Residue replacements in a minibinder for an N-acetyltransferase domain protein

The target is an N-acetyltransferase domain-containing protein from a marine sediment metagenome.

Target sequence: MRPTKTIYRFLEDKDRDQITKLWNATDIPKFPTSYPEIVAERDGEIIGFLAIHHNQECVLVEPMLCQGRATYWGLWHALEAIFKSIGVTNYSFRLEPHRVAHERLANSRVKKGELRSLGYYKGYMWYERAVA

Starting binder sequence: SREELKERLAKRLMERLGESEDEAWEWADMVMENPGEGKSYLKDILIDESALKEDFLEILDEI

All structures and binding outcomes here are computed predictions, not laboratory measurements.

1. Problem: The parent, meaning the best design so far, is initially the starting binder. Its Gly38, in helix 3, grazes target Trp73. How does G38Y alter the interaction? Solution: The predicted interaction is diminished, and the parent stays. The mutant cannot be placed reliably on the target, possibly because a ring does not fit where glycine sat.

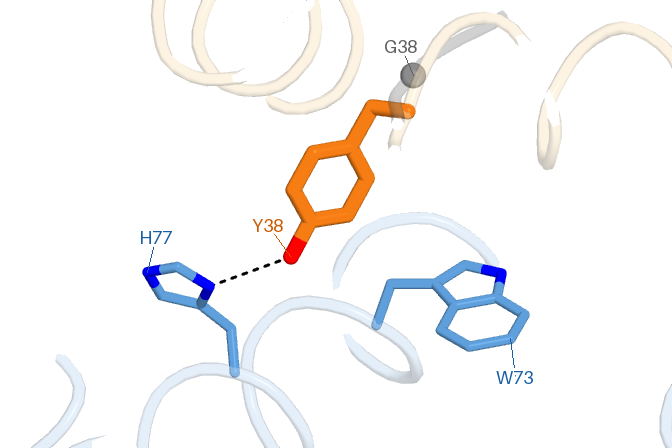
G38Y near target Trp73 and His77, with the old side chain gray, the new one orange and target residues blue. Dashes in these pictures mark polar contacts in a single prediction; a bond that most other predictions lack is treated as absent in the text.

2. Problem: Binder Glu23, in helix 2, forms a salt bridge with target Arg42, lies against Gly68, and hydrogen-bonds to Thr71 and the backbone from Arg69 to Thr71. Does E23F bind worse than the parent? Solution: Yes, predicted binding is far worse, and the mutant is dropped. No reliable complex emerges. Phenylalanine's ring cannot accept those hydrogen bonds, which this site probably requires.

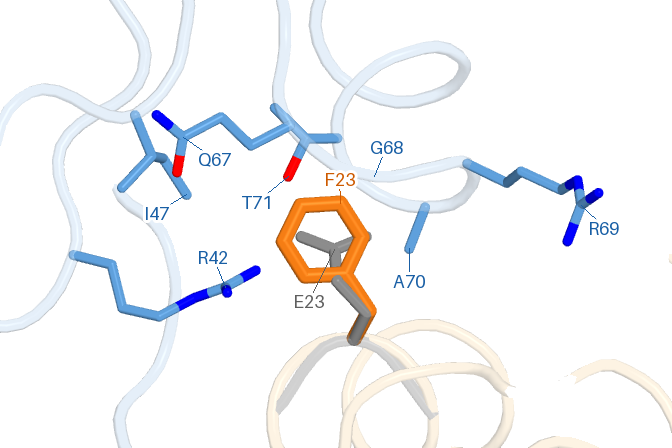
E23F laid onto the parent's pose, with target Arg42 and Gln67 through Thr71.

3. Problem: Binder Tyr41, in helix 3, hydrogen-bonds to the backbone of target Arg69 and rests against Arg69, Tyr72, Trp73 and Leu105. Does Y41R hurt or help? Solution: It helps predicted binding, and this mutant becomes the parent. Arg41 keeps the Trp73 contact and forms a salt bridge with target Glu114, while binder Trp27 reaches Trp73 and Met30 reaches His77. These gains apparently outweigh the lost tyrosine contacts and the nearby positive charges of target Arg109 and Lys112.

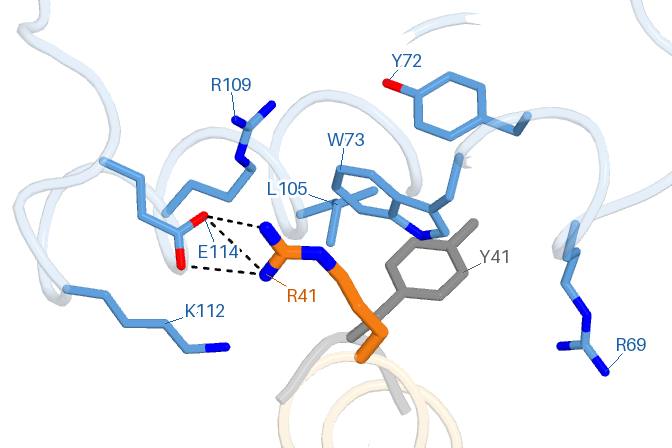
Y41R with target Arg69, Trp73, Arg109, Lys112 and Glu114.

4. Problem: Binder Trp27, in helix 2, lies against target Arg69, Ala70 and Trp73. What does W27Y do to recognition? Solution: Predicted recognition suffers, so tryptophan stays. Tyrosine still meets Arg69 and Ala70 but misses Trp73, suggesting that the larger ring system is needed to span this patch.

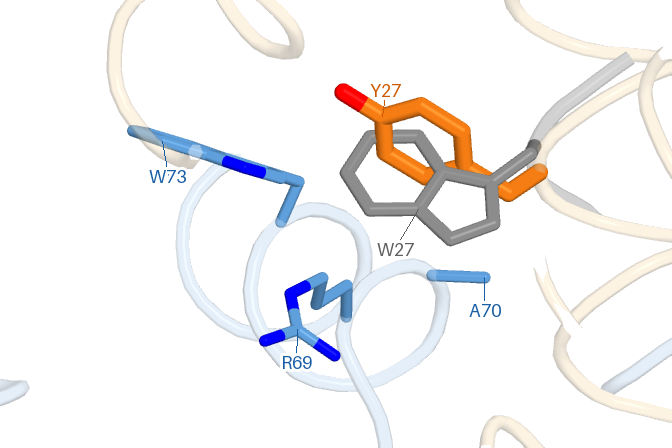
W27Y with target Arg69, Ala70 and Trp73.

5. Problem: In binder helix 2, Glu21 touches target Pro3 and Asp22 touches Arg42; in helix 3, Ile45 touches Arg69. Should E21Y, D22E and I45Q together be kept or cut? Solution: Cut; predicted binding worsens. Each position keeps its partner, and Tyr21 adds a hydrogen bond to the backbone of target Met1. The contacts do not explain the loss, and this mutant cannot single out a cause.

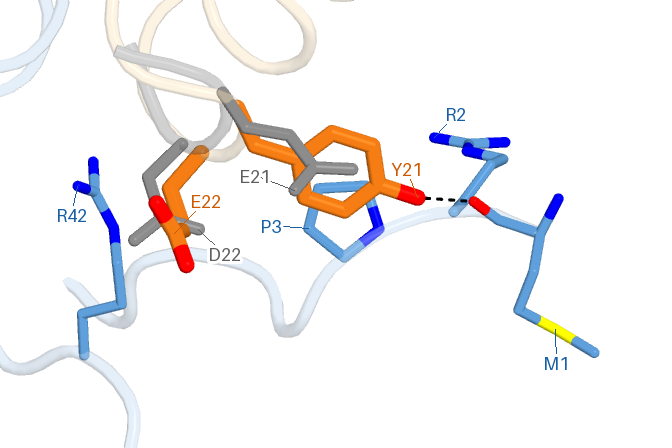
E21Y and D22E with target Met1, Arg2, Pro3 and Arg42.

6. Problem: Binder Arg41 touches target Trp73 and pairs with Glu114, close to Arg109 and Lys112. State how R41T alters the interaction. Solution: The modelled interaction weakens, so arginine stays. Threonine still touches Trp73 but is short and uncharged. Losing the salt bridge seems to cost more than removing the nearby repulsion saves.

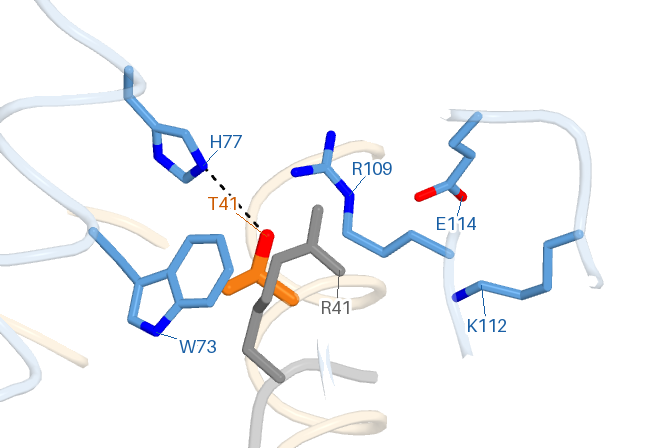
R41T with target Trp73, Arg109, Lys112 and Glu114.

7. Problem: Binder Asp22 rests against target Arg42. Does D22E alone bind worse than the parent? Solution: No, it is predicted to bind better and becomes the parent. The longer side chain has the same charge and the same partner, so the contacts offer no clear reason. The loss in mutant 5 therefore probably involves E21Y, I45Q or both.

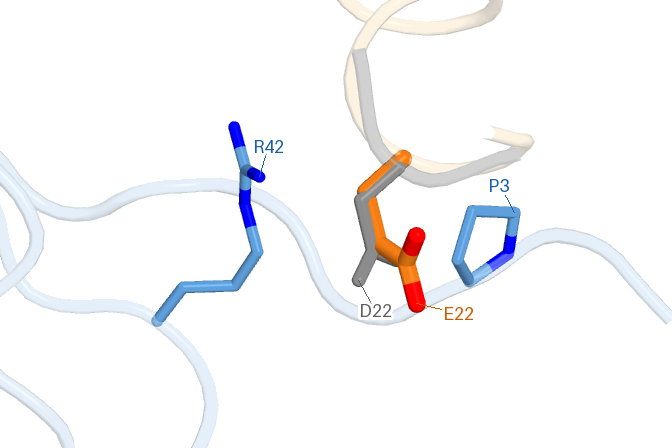
D22E with target Pro3 and Arg42.

8. Problem: Binder Glu3, in helix 1, brushes target Arg2, and loop residue Asp48 brushes Arg104. Met30, in helix 2, lies against target Ala70, Trp73 and His77. Do E3D, M30F and D48N together hurt or help? Solution: They hurt predicted binding and are dropped. Asp3 and Asn48 have no lasting target contact, while Phe30 keeps Trp73 and His77 but loses Ala70. A new salt bridge from binder Glu33 to target Lys5 evidently does not compensate.

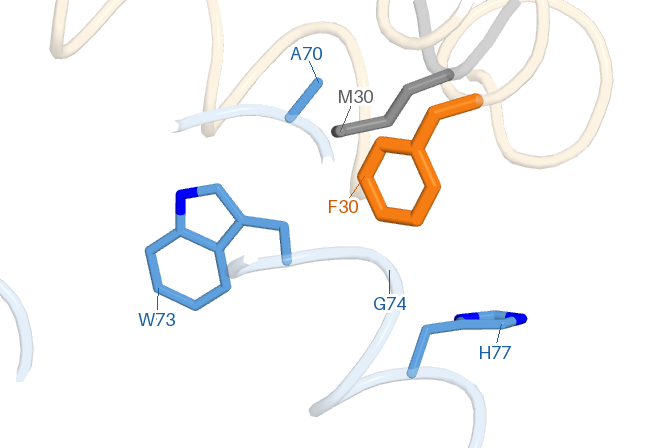
M30F with target Ala70, Trp73, Gly74 and His77.

9. Problem: The parent still has Met30 against target Ala70, Trp73 and His77. How does M30F alone affect recognition? Solution: Recognition suffers in the prediction, and the parent stays. The ring trades target Ala70 for Gly74, and binder Glu23 loses its hydrogen bonds to Thr71. With these neighbours, the rigid ring may shift helix 2 enough to disturb that anchor.

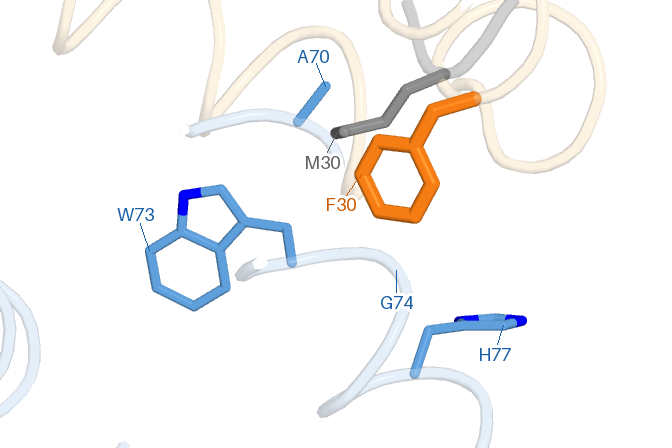
M30F alone, with target Ala70, Trp73, Gly74 and His77.

10. Problem: Binder Glu26, in helix 2, hydrogen-bonds to target Thr6 and Tyr8 and touches Ala70. Is E26D one to keep or cut? Solution: Cut; computed binding worsens. Asp26 keeps Thr6 and pairs with Arg42 but loses Tyr8 and Ala70. Binder Glu23 also loses its bonds to Arg42 and Thr71, so the two acids may be competing for one arginine.

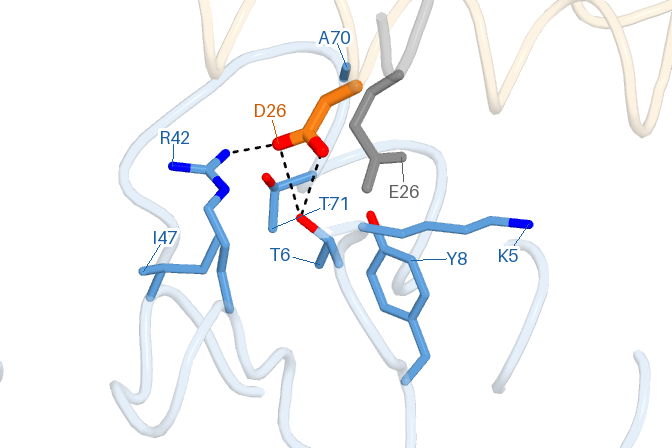
E26D with target Thr6, Tyr8, Arg42, Ala70 and Thr71.

11. Problem: Binder Glu23 bonds to target Arg42 and Arg69 through Thr71, and Glu26 to Thr6 and Tyr8. Asp44, in helix 3, bonds to target Ser108 and Lys112. How do E23R, E26F and D44E together alter the interaction? Solution: The predicted interaction is greatly diminished, with no dependable placement, and the parent stays. A positive charge near Arg42 and a ring among polar partners are both plausible causes, but neither is isolated.

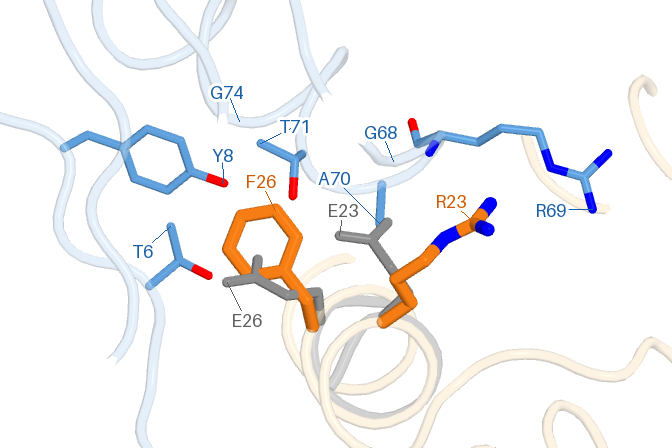
E23R and E26F laid onto the parent's pose, with target Thr6, Tyr8 and Gly68 through Thr71.

12. Problem: Binder Met30 touches target Ala70, Trp73 and His77, Arg41 meets Trp73 and Glu114, and Ile45 touches Arg69. Is binding worse with M30Y, R41I and I45Q? Solution: Yes, it is predicted to be far worse, and all are dropped. The binding position becomes uncertain. Isoleucine cannot pair with Glu114, which may contribute, though the other replacements could matter as much.

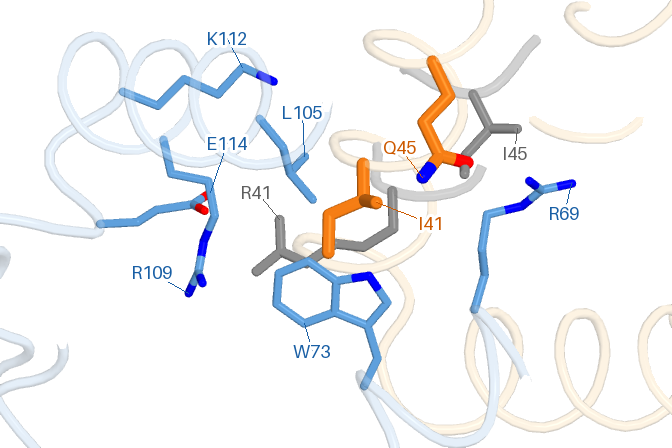
R41I and I45Q with target Arg69, Trp73 and Glu114.

13. Problem: Binder Glu22 touches target Arg42, Arg41 meets Trp73 and Glu114, and loop residue Glu49 forms a salt bridge with Arg69. Do E22D, R41Y and E49Q together hurt or help? Solution: They hurt predicted binding badly, and the parent stays. Asp22 touches target Pro3 and Arg42, and Tyr41 regains Leu105 and the Arg69 backbone, but the salt bridges from positions 41 and 49 vanish. Reversing two earlier gains probably explains much of the drop; the share of E49Q is unknown.

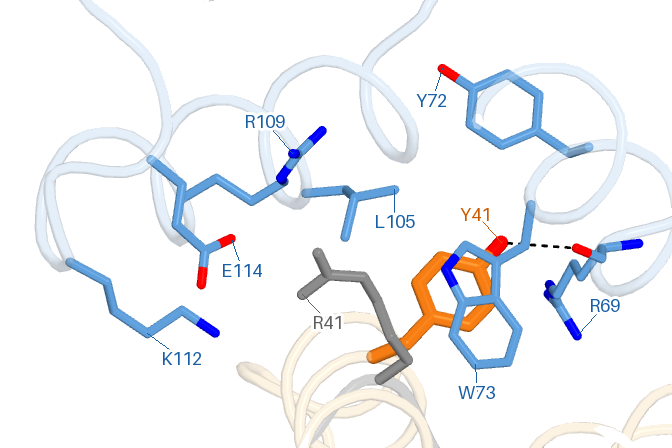
R41Y with target Arg69, Trp73, Leu105 and Glu114.

14. Problem: Binder Glu23 bonds to target Arg42 and Arg69 through Thr71, Glu26 bonds to Thr6 and Tyr8, and Met30 touches Ala70, Trp73 and His77. What do E23Q, E26D and M30F together do to recognition? Solution: Predicted recognition improves, giving a new parent. Gln23 keeps the hydrogen bonds from Arg69 to Thr71 and adds one to the Gln67 backbone. Asp26 bonds to Thr6 and takes over Arg42, while Phe30 meets Trp73 and His77.

E26D and M30F each fared worse alone, and each cost Glu23 its hold on Thr71. Neutral glutamine may accommodate them by keeping that hold without competing for Arg42. E23Q is not tested alone, so the credit belongs to the combination.

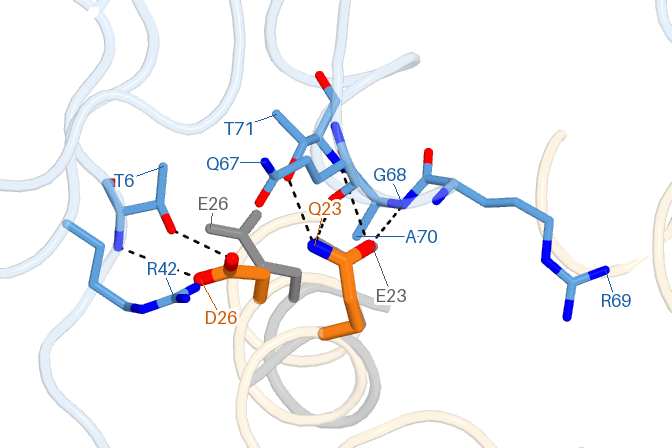
E23Q and E26D with target Thr6, Arg42 and Gln67 through Thr71.

15. Problem: Binder Glu22 now rests against target Pro3 and Arg42. What is the call on E22D: keep, cut or indifferent? Solution: Indifferent; predicted binding is about level, so the parent stays. Asp22 loses Pro3 but adds a salt bridge and a backbone hydrogen bond with Arg42, perhaps an even trade. Glutamate's earlier advantage seems to depend on its neighbours.

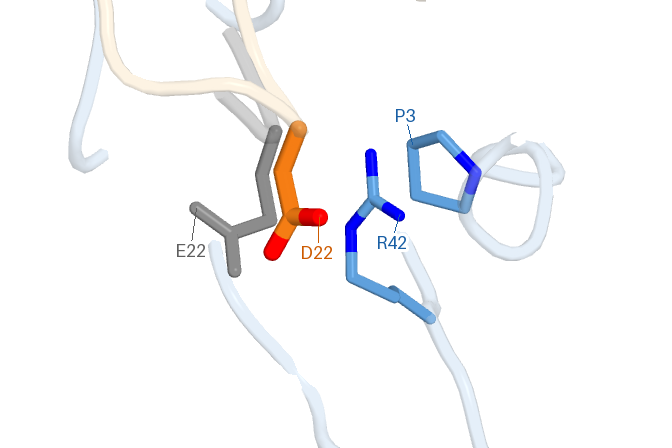
E22D with target Pro3 and Arg42.

16. Problem: Binder Asp26 bonds to target Thr6 and Arg42, Phe30 touches Trp73 and His77, and Glu37, in helix 3, hydrogen-bonds to His77. State how D26S, F30Y and E37S together alter the interaction. Solution: The modelled interaction is much weaker, and the mutant is dropped. No trustworthy arrangement is found. The serines give up charge and reach, and tyrosine adds a hydroxyl that may fit poorly, but their effects cannot be separated.

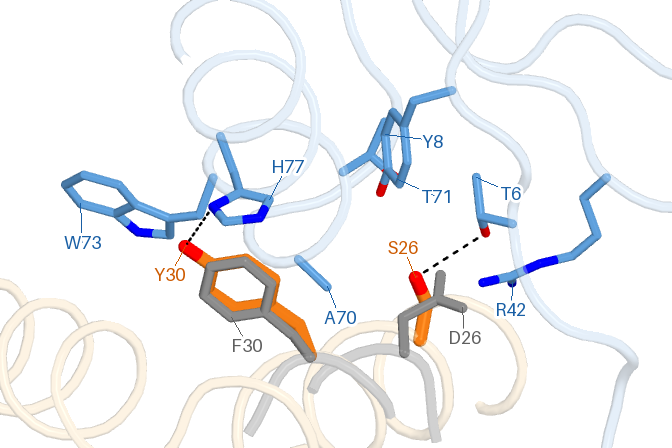
D26S and F30Y with target Thr6, Arg42, Trp73 and His77.

17. Problem: Binder Glu37 lies against target His77 and hydrogen-bonds to it. Does E37D bind worse than the parent? Solution: Yes, predicted binding is worse, so glutamate stays. Aspartate only skims His77, apparently too short to make the bond. A new salt bridge from binder Asp48 to target Arg104 does not make up for it.

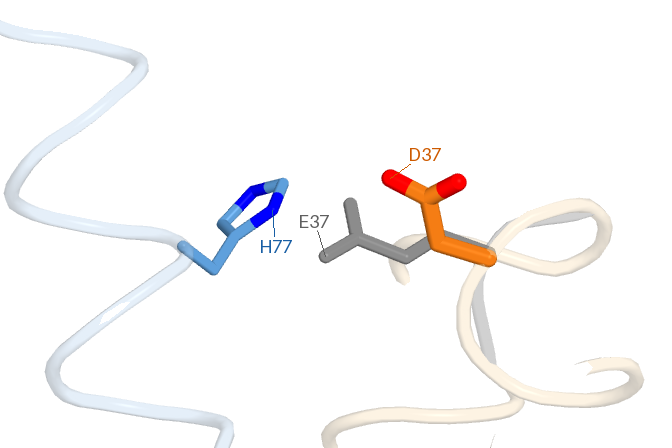
E37D with target His77.

18. Problem: In the binder's loops, Asn34 touches and hydrogen-bonds to target His77, and Glu49 pairs with Arg69. Lys53, in helix 4, has no lasting target contact. Do N34Y, E49S and K53Y together hurt or help? Solution: They help predicted binding, and the mutant becomes the parent. Tyr34 keeps both interactions with His77, while Ser49 and Tyr53 make no consistent target contact. Binder Asp44 gains target Leu105 and Asp48 pairs with Arg104, although Phe30 loses Trp73. A broader ring surface against His77 may contribute, but no replacement is isolated.

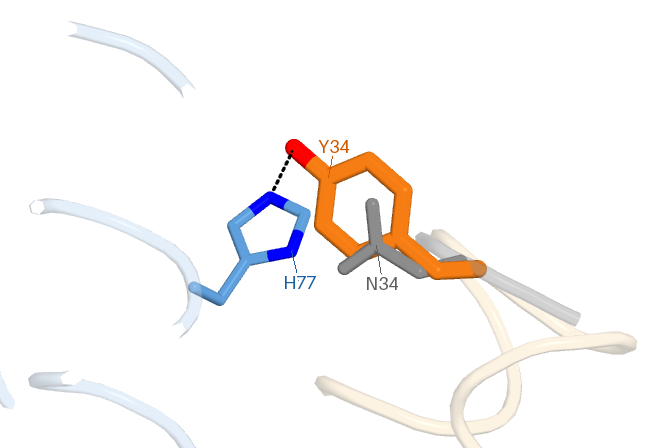
N34Y with target His77.

19. Problem: Binder Glu19, in the loop before helix 2, forms a salt bridge with target Arg69. How does E19S affect recognition? Solution: Predicted recognition suffers severely, and the parent stays. Ser19 loses touch with the target, and binder Gln23 loses Gly68 and its hydrogen bonds to the Gln67 and Arg69 backbone. The salt bridge probably steadies this whole region, perhaps especially with Glu49 already gone.

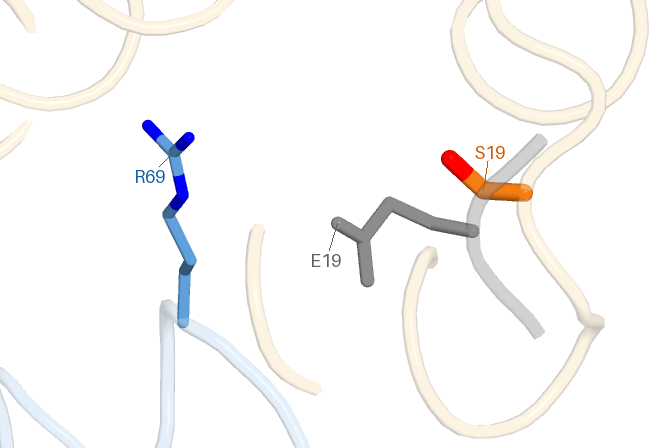
E19S with target Arg69.

The best design overall is mutant 18, which carries D22E, E23Q, E26D, M30F, N34Y, Y41R, E49S and K53Y. It is predicted to bind far better than the starting binder, with a confidently modelled interface.

Final binder sequence: SREELKERLAKRLMERLGESEEQAWDWADFVMEYPGEGKSRLKDILIDSSALYEDFLEILDEI

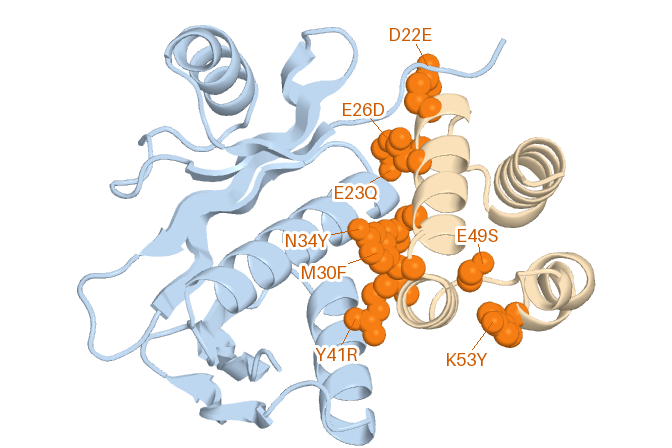
The final complex, with the target pale blue, the binder pale orange and side chains that differ from the start as orange spheres.

Against this target, the predictions favor a polar anchor on the stretch from Gln67 to Thr71. Binder position 23 needs a side chain that hydrogen-bonds to that backbone, supported by an acid at 19 paired with target Arg69. The best arrangement found combines Gln23 with Asp26, which holds target Thr6 and Arg42, and with Phe30. Either acid then serves at binder position 22.

Around target Trp73 and His77, the predictions favor large or long side chains: binder Trp27 spanning Arg69 to Trp73, Glu37 reaching His77, and Arg41 touching Trp73 while pairing with Glu114. Binder Tyr34 also suits His77, though it is tested only in a group. Binder Asp29, Asp44 and Asp48 complement target Arg2, Lys112 and Arg104, but their individual worth is untested.

The predictions disfavor phenylalanine at binder position 23, tyrosine at 38, shorter side chains at 19, 27, 37 or 41, and Asp26 or Phe30 introduced alone beside Glu23. Tyrosine at 30 and glutamine at 45 appear only in combinations that fare worse, so they warrant caution.